# Shaping a minibinder against a TfoX N-terminal domain protein

The starting design is an 87-residue minibinder that lays the face of a β-sheet against its target, a TfoX N-terminal domain-containing protein from Pseudomonadota. All structures and binding changes described here are computed, not measured in the lab.

Target: MPRRNEFLALVLDLMAALGVISSRAMFGGHGLYCNGLFIAIVTGDKLYFKADAQSQPRFESAGLQRFQYTARGKPVQLMYYAAPAEVYESPQAMAEWGQLALAAAVRARRPARKKLN

Starting design: QKDKYTVYSDIEDIVLDENNITKEEIKKILAQVGIKVDGPLELKVDAHDGFLFILASSDDYSFLLNFLKIKDGNDYQLQSIEVLKYD

The two are predicted to dock like this:
Amino acid sequence: MPRRNEFLALVLDLMAALGVISSRAMFGGHGLYCNGLFIAIVTGDKLYFKADAQSQPRFESAGLQRFQYTARGKPVQLMYYAAPAEVYESPQAMAEWGQLALAAAVRARRPARKKLN
Amino acid sequence: QKDKYTVYSDIEDIVLDENNITKEEIKKILAQVGIKVDGPLELKVDAHDGFLFILASSDDYSFLLNFLKIKDGNDYQLQSIEVLKYD
Repeated sequence: MPRRNEFLALVLDLMAALGVISSRAMFGGHGLYCNGLFIAIVTGDKLYFKADAQSQPRFESAGLQRFQYTARGKPVQLMYYAAPAEVYESPQAMAEWGQLALAAAVRARRPARKKLN
Repeated sequence: QKDKYTVYSDIEDIVLDENNITKEEIKKILAQVGIKVDGPLELKVDAHDGFLFILASSDDYSFLLNFLKIKDGNDYQLQSIEVLKYD
């Protein structure tokens, strides 16, 4: 059985075609970056892709679960979705689904909104 | 009823002192982007290798705040806030 470090290494290797991939420790797991943009979370030997309003239907139509954590006994969700099992069997599938996460991250880089203190 | 997802990025002038990471300070940051959190706000904080991640949640919202450490100091500059508003 792969250990957690081996799982992260597998994910990073499979994602290599998507772009320049790096990782940062976060909350006992890892945050993943592609070309400097945050695109995914790895925790508990599971990979979760960043999503947004445009990509969310693709993940939900595939029956993929939204990432959640527990705060004060209640589930709290983020806009990240479990990767389908096929990404672990094919670098092409990893890149196709990973492109959805990268596109969401690129869209999030729109010009900053003006704020008044 | 549909959850609303918003990302705030390129947020200049918002700095967090690593020694003052409190619910009140996070509420002040959220107010600066136009979000008023009524009621309790729960935080999970993780600082590692010059990155600071804060997960915040309330009855109506979940947040992921991403900060980068300012060189030669104890302060973090806010990079983004991801906001999920529950229906």

Binder strands 3 and 4 cover the target's R24 to F27, along with F38, Y69, V76 and L78. Strands 5 and 6 meet the target around Q77 and Y80, while strand 1 reaches its K50, D52, R66, M79 and A108. Each mutant is compared with the parent sequence, the best design up to that point. Substitutions are always in the binder.

## 1. F51→H and L55→P

What happens with two substitutions in strand 4?

Prediction: Affinity falls sharply, and the mutant cannot be placed reliably on the target. In the parent, F51 rests on target R24, and L55 on target F27, Y69 and L78. Histidine is more polar than phenylalanine, and proline lacks the backbone NH used in strand pairing. Either could contribute.

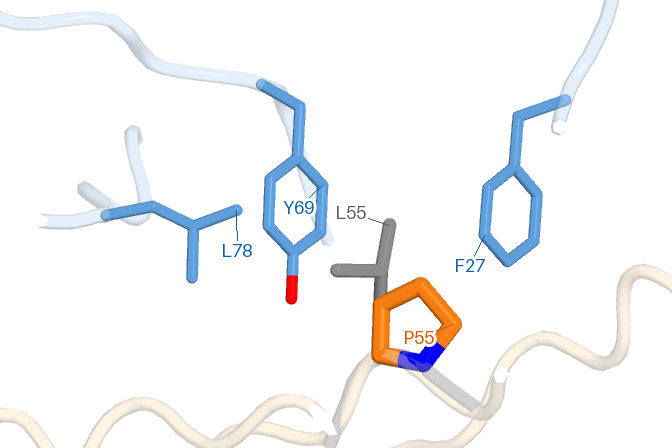
L55→P on the parent's pose near target F27, Y69 and L78, with the old side chain gray, the new one orange and target residues blue. Only one of the repeated predictions is pictured each time, with dashes for its possible hydrogen bonds; the text counts only contacts that most of the models share.

## 2. Y8→Q

How does glutamine fare in the loop after strand 1?

Prediction: The substitution is strongly deleterious, leaving no dependable binding mode. Y8 has no consistent contact with the target in the parent, so the contacts do not explain the result. Its ring may help shape the binder's own loop.

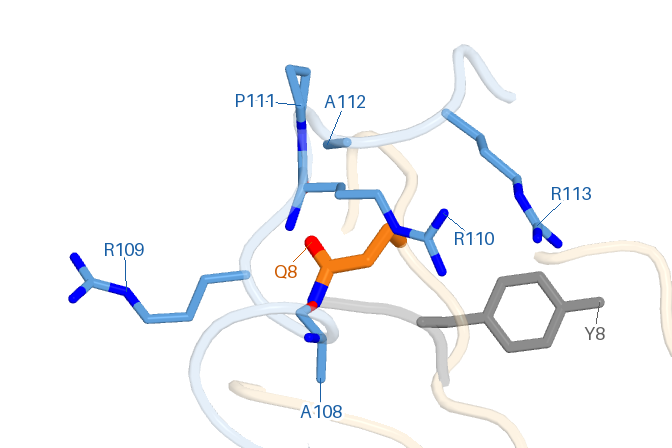
Y8→Q on the parent's pose, beside target A108 to R113.

## 3. V33→L and Y86→K

What follows from changing both helix 1 and the binder's tail?

Prediction: Affinity drops steeply, and the docking becomes uncertain. V33 makes no lasting target contact, whereas Y86 hydrogen-bonds to the backbone of target Q77. Lysine may fail to replace that bond, or the larger leucine may disturb the binder's own packing.

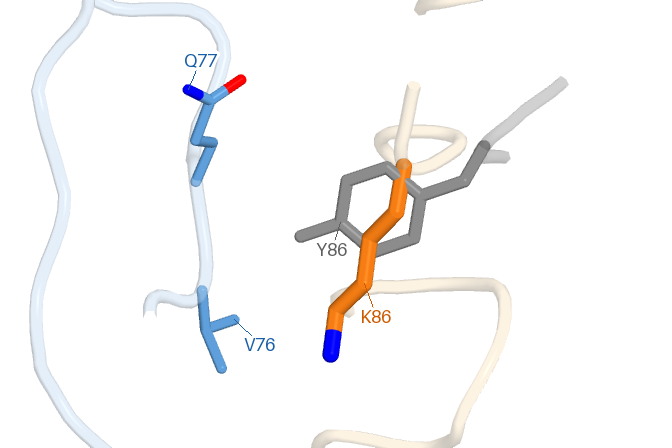
Y86→K on the parent's pose, with target V76 and Q77.

## 4. K44→W and L84→E

How does an aromatic ring in strand 3 combine with an acid in strand 6?

Prediction: The pair is highly deleterious, with no well-defined complex. The parent's K44 lies against target F27 and Y69, and L84 against target Q77 and L78. Tryptophan may be too broad to replace a flexible lysine, and glutamate brings charge to a partly nonpolar patch. Their effects cannot be separated.

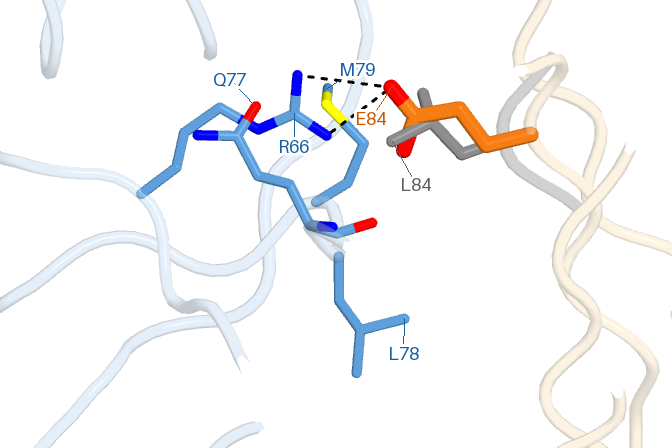
L84→E among target R66, Q77, L78 and M79.

## 5. S9→F and S57→Q

What if a loop serine and a strand 4 serine both grow?

Prediction: A large fall in affinity follows, and the binder's position is unresolved. In the parent, S9 hydrogen-bonds to the backbone of target A108, and S57 sits against target V76. Phenylalanine removes a hydroxyl, and either larger side chain could crowd its site.

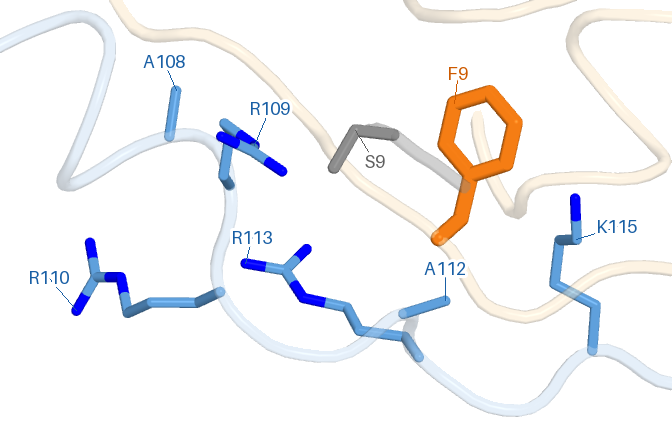
S9→F on the parent's pose, near target A108, R109 and R110.

## 6. D46→V and H48→F

What does a more hydrophobic strand 3 do?

Prediction: It is strongly deleterious, and no convincing arrangement emerges. The parent's D46 touches target M26 and F27 and hydrogen-bonds to the F27 backbone, while H48 touches target A25. Valine has no side-chain group to make such a bond, a plausible cost, although H48→F may also matter.

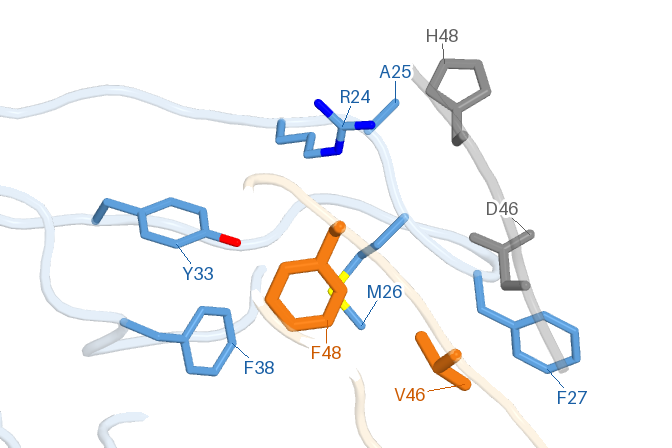
D46→V and H48→F with target R24 to F27, Y33 and F38.

## 7. F53→Y

What is the effect of adding a hydroxyl to this strand 4 ring?

Prediction: Affinity rises. F53 packs against target M26, F27 and F38. Tyrosine keeps the M26 and F27 contacts, loses F38 in this model, and gains a hydrogen bond to target Y33. The site seems to suit a ring that covers the hydrophobic patch and offers a polar tip at its edge. This mutant becomes the parent sequence.

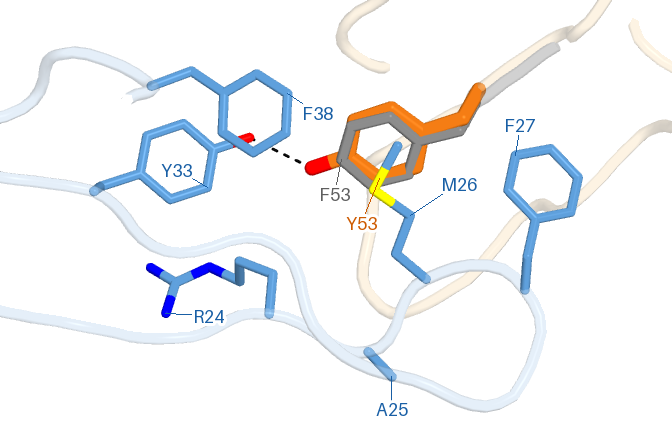
F53→Y with target M26, F27, Y33 and F38.

## 8. Y8→Q

How does this loop substitution behave with Y53 in place?

Prediction: Again, affinity falls sharply. Y8 has no consistent target contact, and Q8 only grazes target G36. The binder shifts, with Y5 leaving target D52 and M79, and V7 leaving target A108. The tyrosine may act indirectly, by helping to position strand 1.

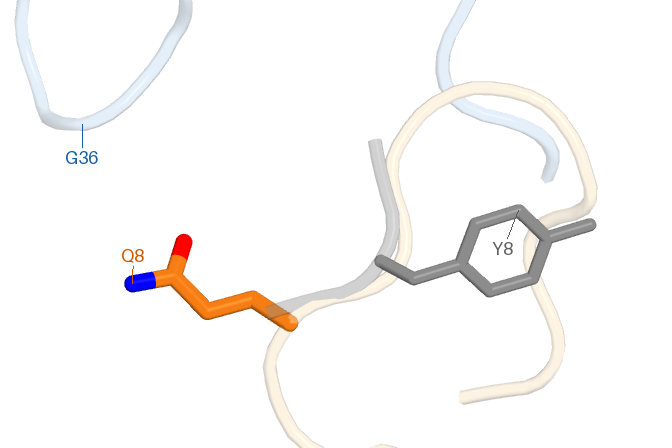
Y8→Q near target G36, with the parent laid onto the mutant's pose.

## 9. S62→H

What happens when histidine replaces the serine in strand 5?

Prediction: The change is severely deleterious, and the binder finds no reliable placement. S62 hydrogen-bonds to the backbone of target Q77. A small hydroxyl can approach a backbone closely, and the bulkier imidazole probably cannot reproduce that geometry.

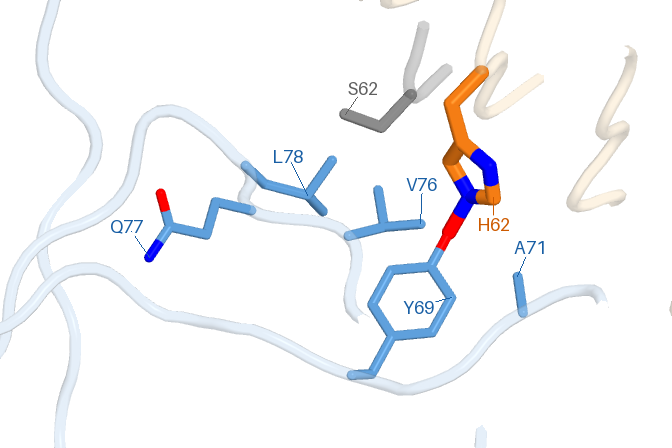
S62→H with target Y69, A71, V76, Q77 and L78.

## 10. A56→I

How does a larger, branched side chain fare at this point in strand 4?

Prediction: Affinity decreases greatly. Alanine and isoleucine both just brush target Y69, but the binder moves and D46 loses contact with target M26. Since neighbours in a strand point to opposite faces, the added bulk may disturb the binder's interior behind L55.

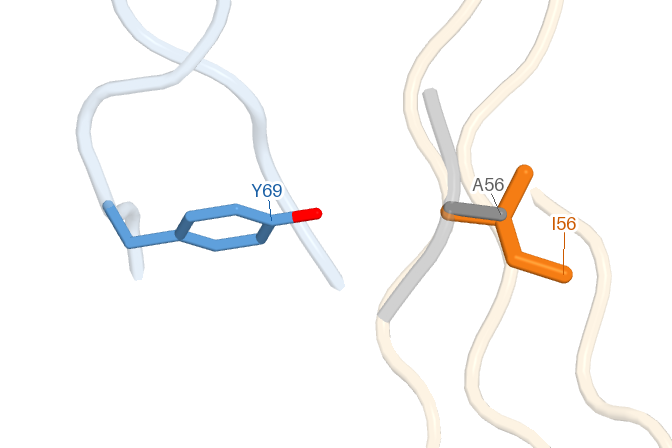
A56→I near target Y69.

## 11. F51→L

What if this strand 4 residue stays hydrophobic but loses its ring?

Prediction: The substitution is deleterious. Both side chains touch target R24, so the contacts alone do not account for the difference. An aromatic face can form a cation–π interaction with arginine, which may give phenylalanine the advantage.

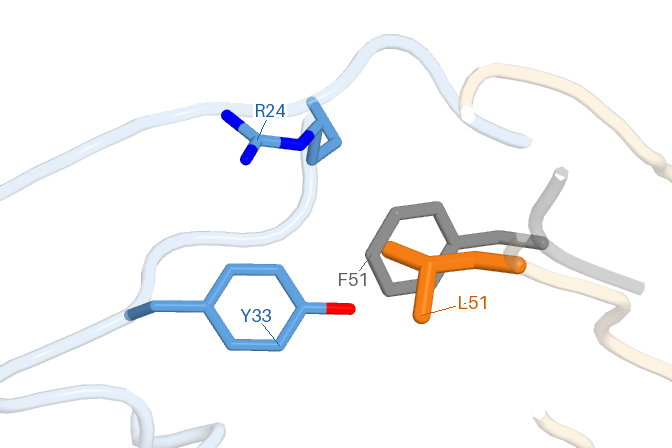
F51→L with target R24 and Y33.

## 12. L55→F

What does an aromatic ring do in the middle of strand 4?

Prediction: Affinity falls heavily, and the complex is poorly defined. The parent's L55 fits among target F27, Y69 and L78. Phenylalanine is also hydrophobic but is larger and flatter, which suggests that this site selects for shape.

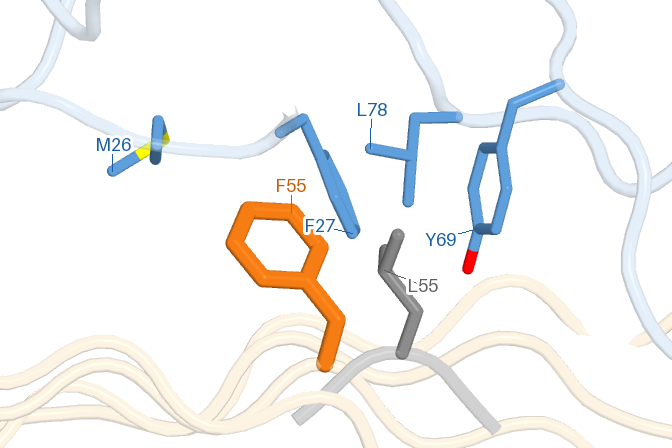
L55→F among target M26, F27, Y69 and L78.

## 13. K4→F and E82→D

How does a ring in strand 1 combine with a shorter acid in strand 6?

Prediction: The pair is beneficial. K4 has no lasting target contact, whereas F4 packs against target D52, A53, Q56 and M79. D82 keeps the interactions of E82: a salt bridge to target K50, plus packing and a hydrogen bond with target Y80.

Contacts also change along strand 1. Y5 gives up target D52 and M79, and V7 gives up target A108. In exchange, T6 hydrogen-bonds to target K50, and both T6 and Y8 meet target A108. The new packing is a plausible source of the gain, but neither substitution is tested alone. Both are carried into the new parent sequence.

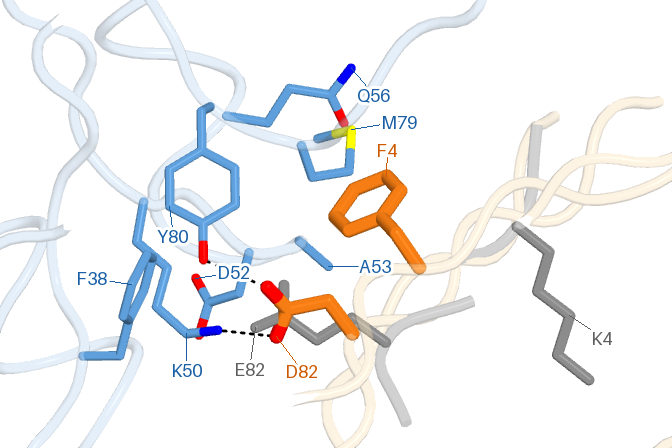
K4→F and E82→D with target K50, D52, A53, Q56, M79 and Y80.

## 14. I11→E and S62→H

What happens when a loop glutamate accompanies histidine in strand 5?

Prediction: Affinity is much reduced. I11 has no regular target contact, and E11 only skims target A112, R113 and K115. H62 leans on target V76 and lacks the serine's bond to the target Q77 backbone. Binder D10 gains a salt bridge to target R109, but K44 loses target Y69 and A71, and S57 loses target V76. Given mutant 9, the histidine is a likely contributor.

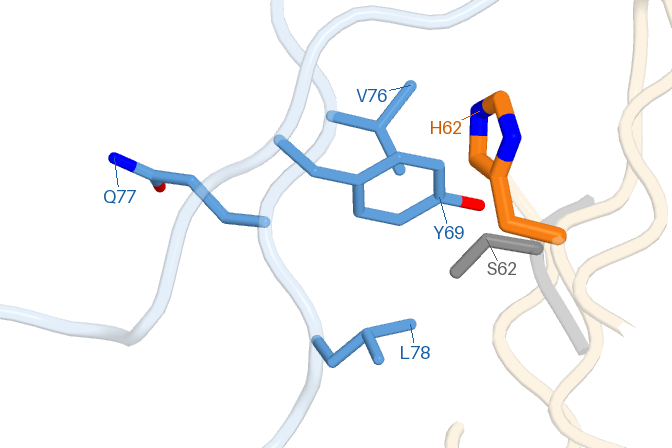
S62→H with target Y69, V76, Q77 and L78.

## 15. F51→L

How does leucine at position 51 fare alongside F4 and D82?

Prediction: Affinity falls, as it does in mutant 11. L51 keeps the contact with target R24, and binder L64 gains one with target M26. The repeated result supports the idea that this arginine prefers an aromatic partner.

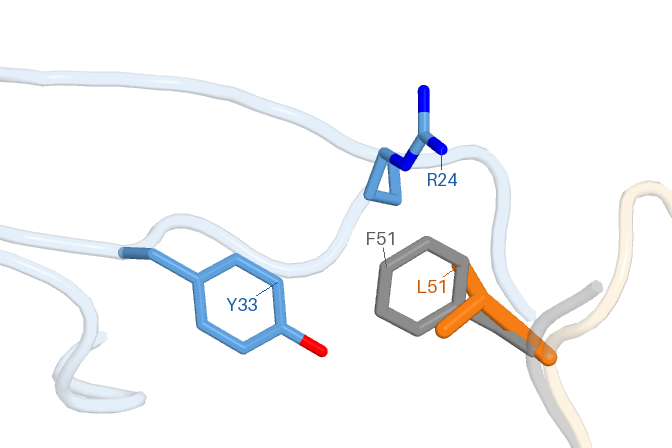
F51→L beside target R24 and Y33.

## 16. S9→Y and S62→H

What comes of putting rings in place of these loop and strand 5 serines?

Prediction: The combination is strongly deleterious and yields no trustworthy complex. S9 has no persistent target contact in this parent, while S62 still bonds to the target Q77 backbone. Histidine may explain the loss, so the effect of tyrosine remains unknown.

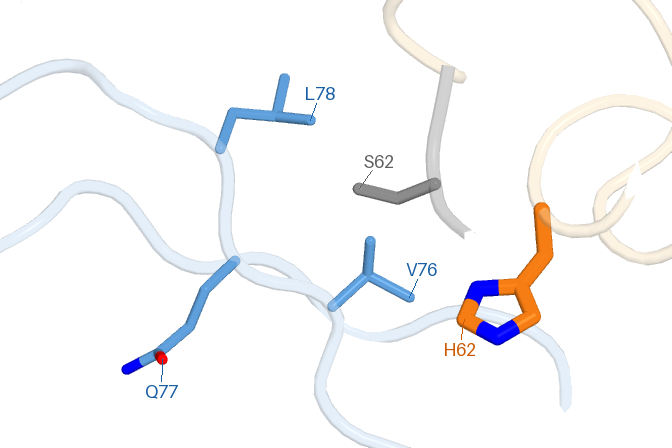
S62→H near target V76, Q77 and L78.

## The final design

The best design is mutant 13, which carries K4→F, F53→Y and E82→D. Its predicted affinity is far higher than that of the starting design, and its interface is modelled with confidence.

Final design: QKDFYTVYSDIEDIVLDENNITKEEIKKILAQVGIKVDGPLELKVDAHDGFLYILASSDDYSFLLNFLKIKDGNDYQLQSIDVLKYD

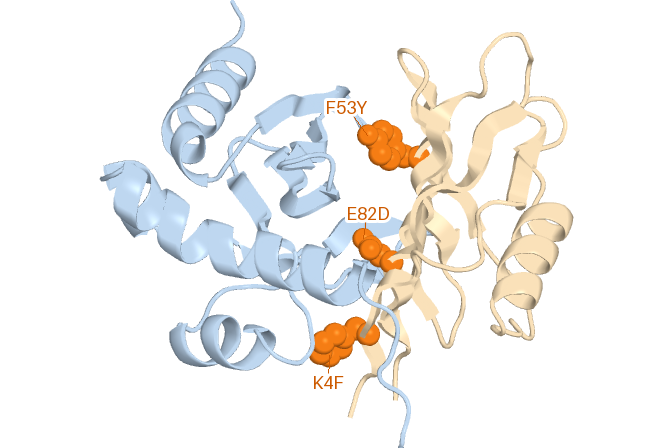
The final complex, with the target pale blue, the binder pale orange and the side chains that differ from the start as orange spheres.

## What this target wants

The predictions favor a sheet with well-fitted hydrophobic side chains over the target's M26, F27, F38 and Y69. Leucine suits binder position 55, and an aromatic ring suits position 51, against target R24. Tyrosine suits position 53: in the final model it packs on target M26, F27 and F38 and bonds to target Y33, which binder N66 also reaches.

Around this centre, the models favor polar groups that meet the target's backbone: binder D46 at F27, and binder S62 and Y86 at Q77. Binder K44 and L84 add packing, and E42 pairs with target R72. Of these, only S62 is tested alone. An acid at binder position 82 serves target K50 and Y80, and aspartate there is favored together with phenylalanine at position 4, which covers the patch by target M79.

The predictions argue against histidine at binder position 62, phenylalanine at 55 and leucine at 51, and they give no support to proline in strand 4. They also disfavor Y8→Q and A56→I, which alter residues that hardly touch the target when tested but may keep the binder in shape.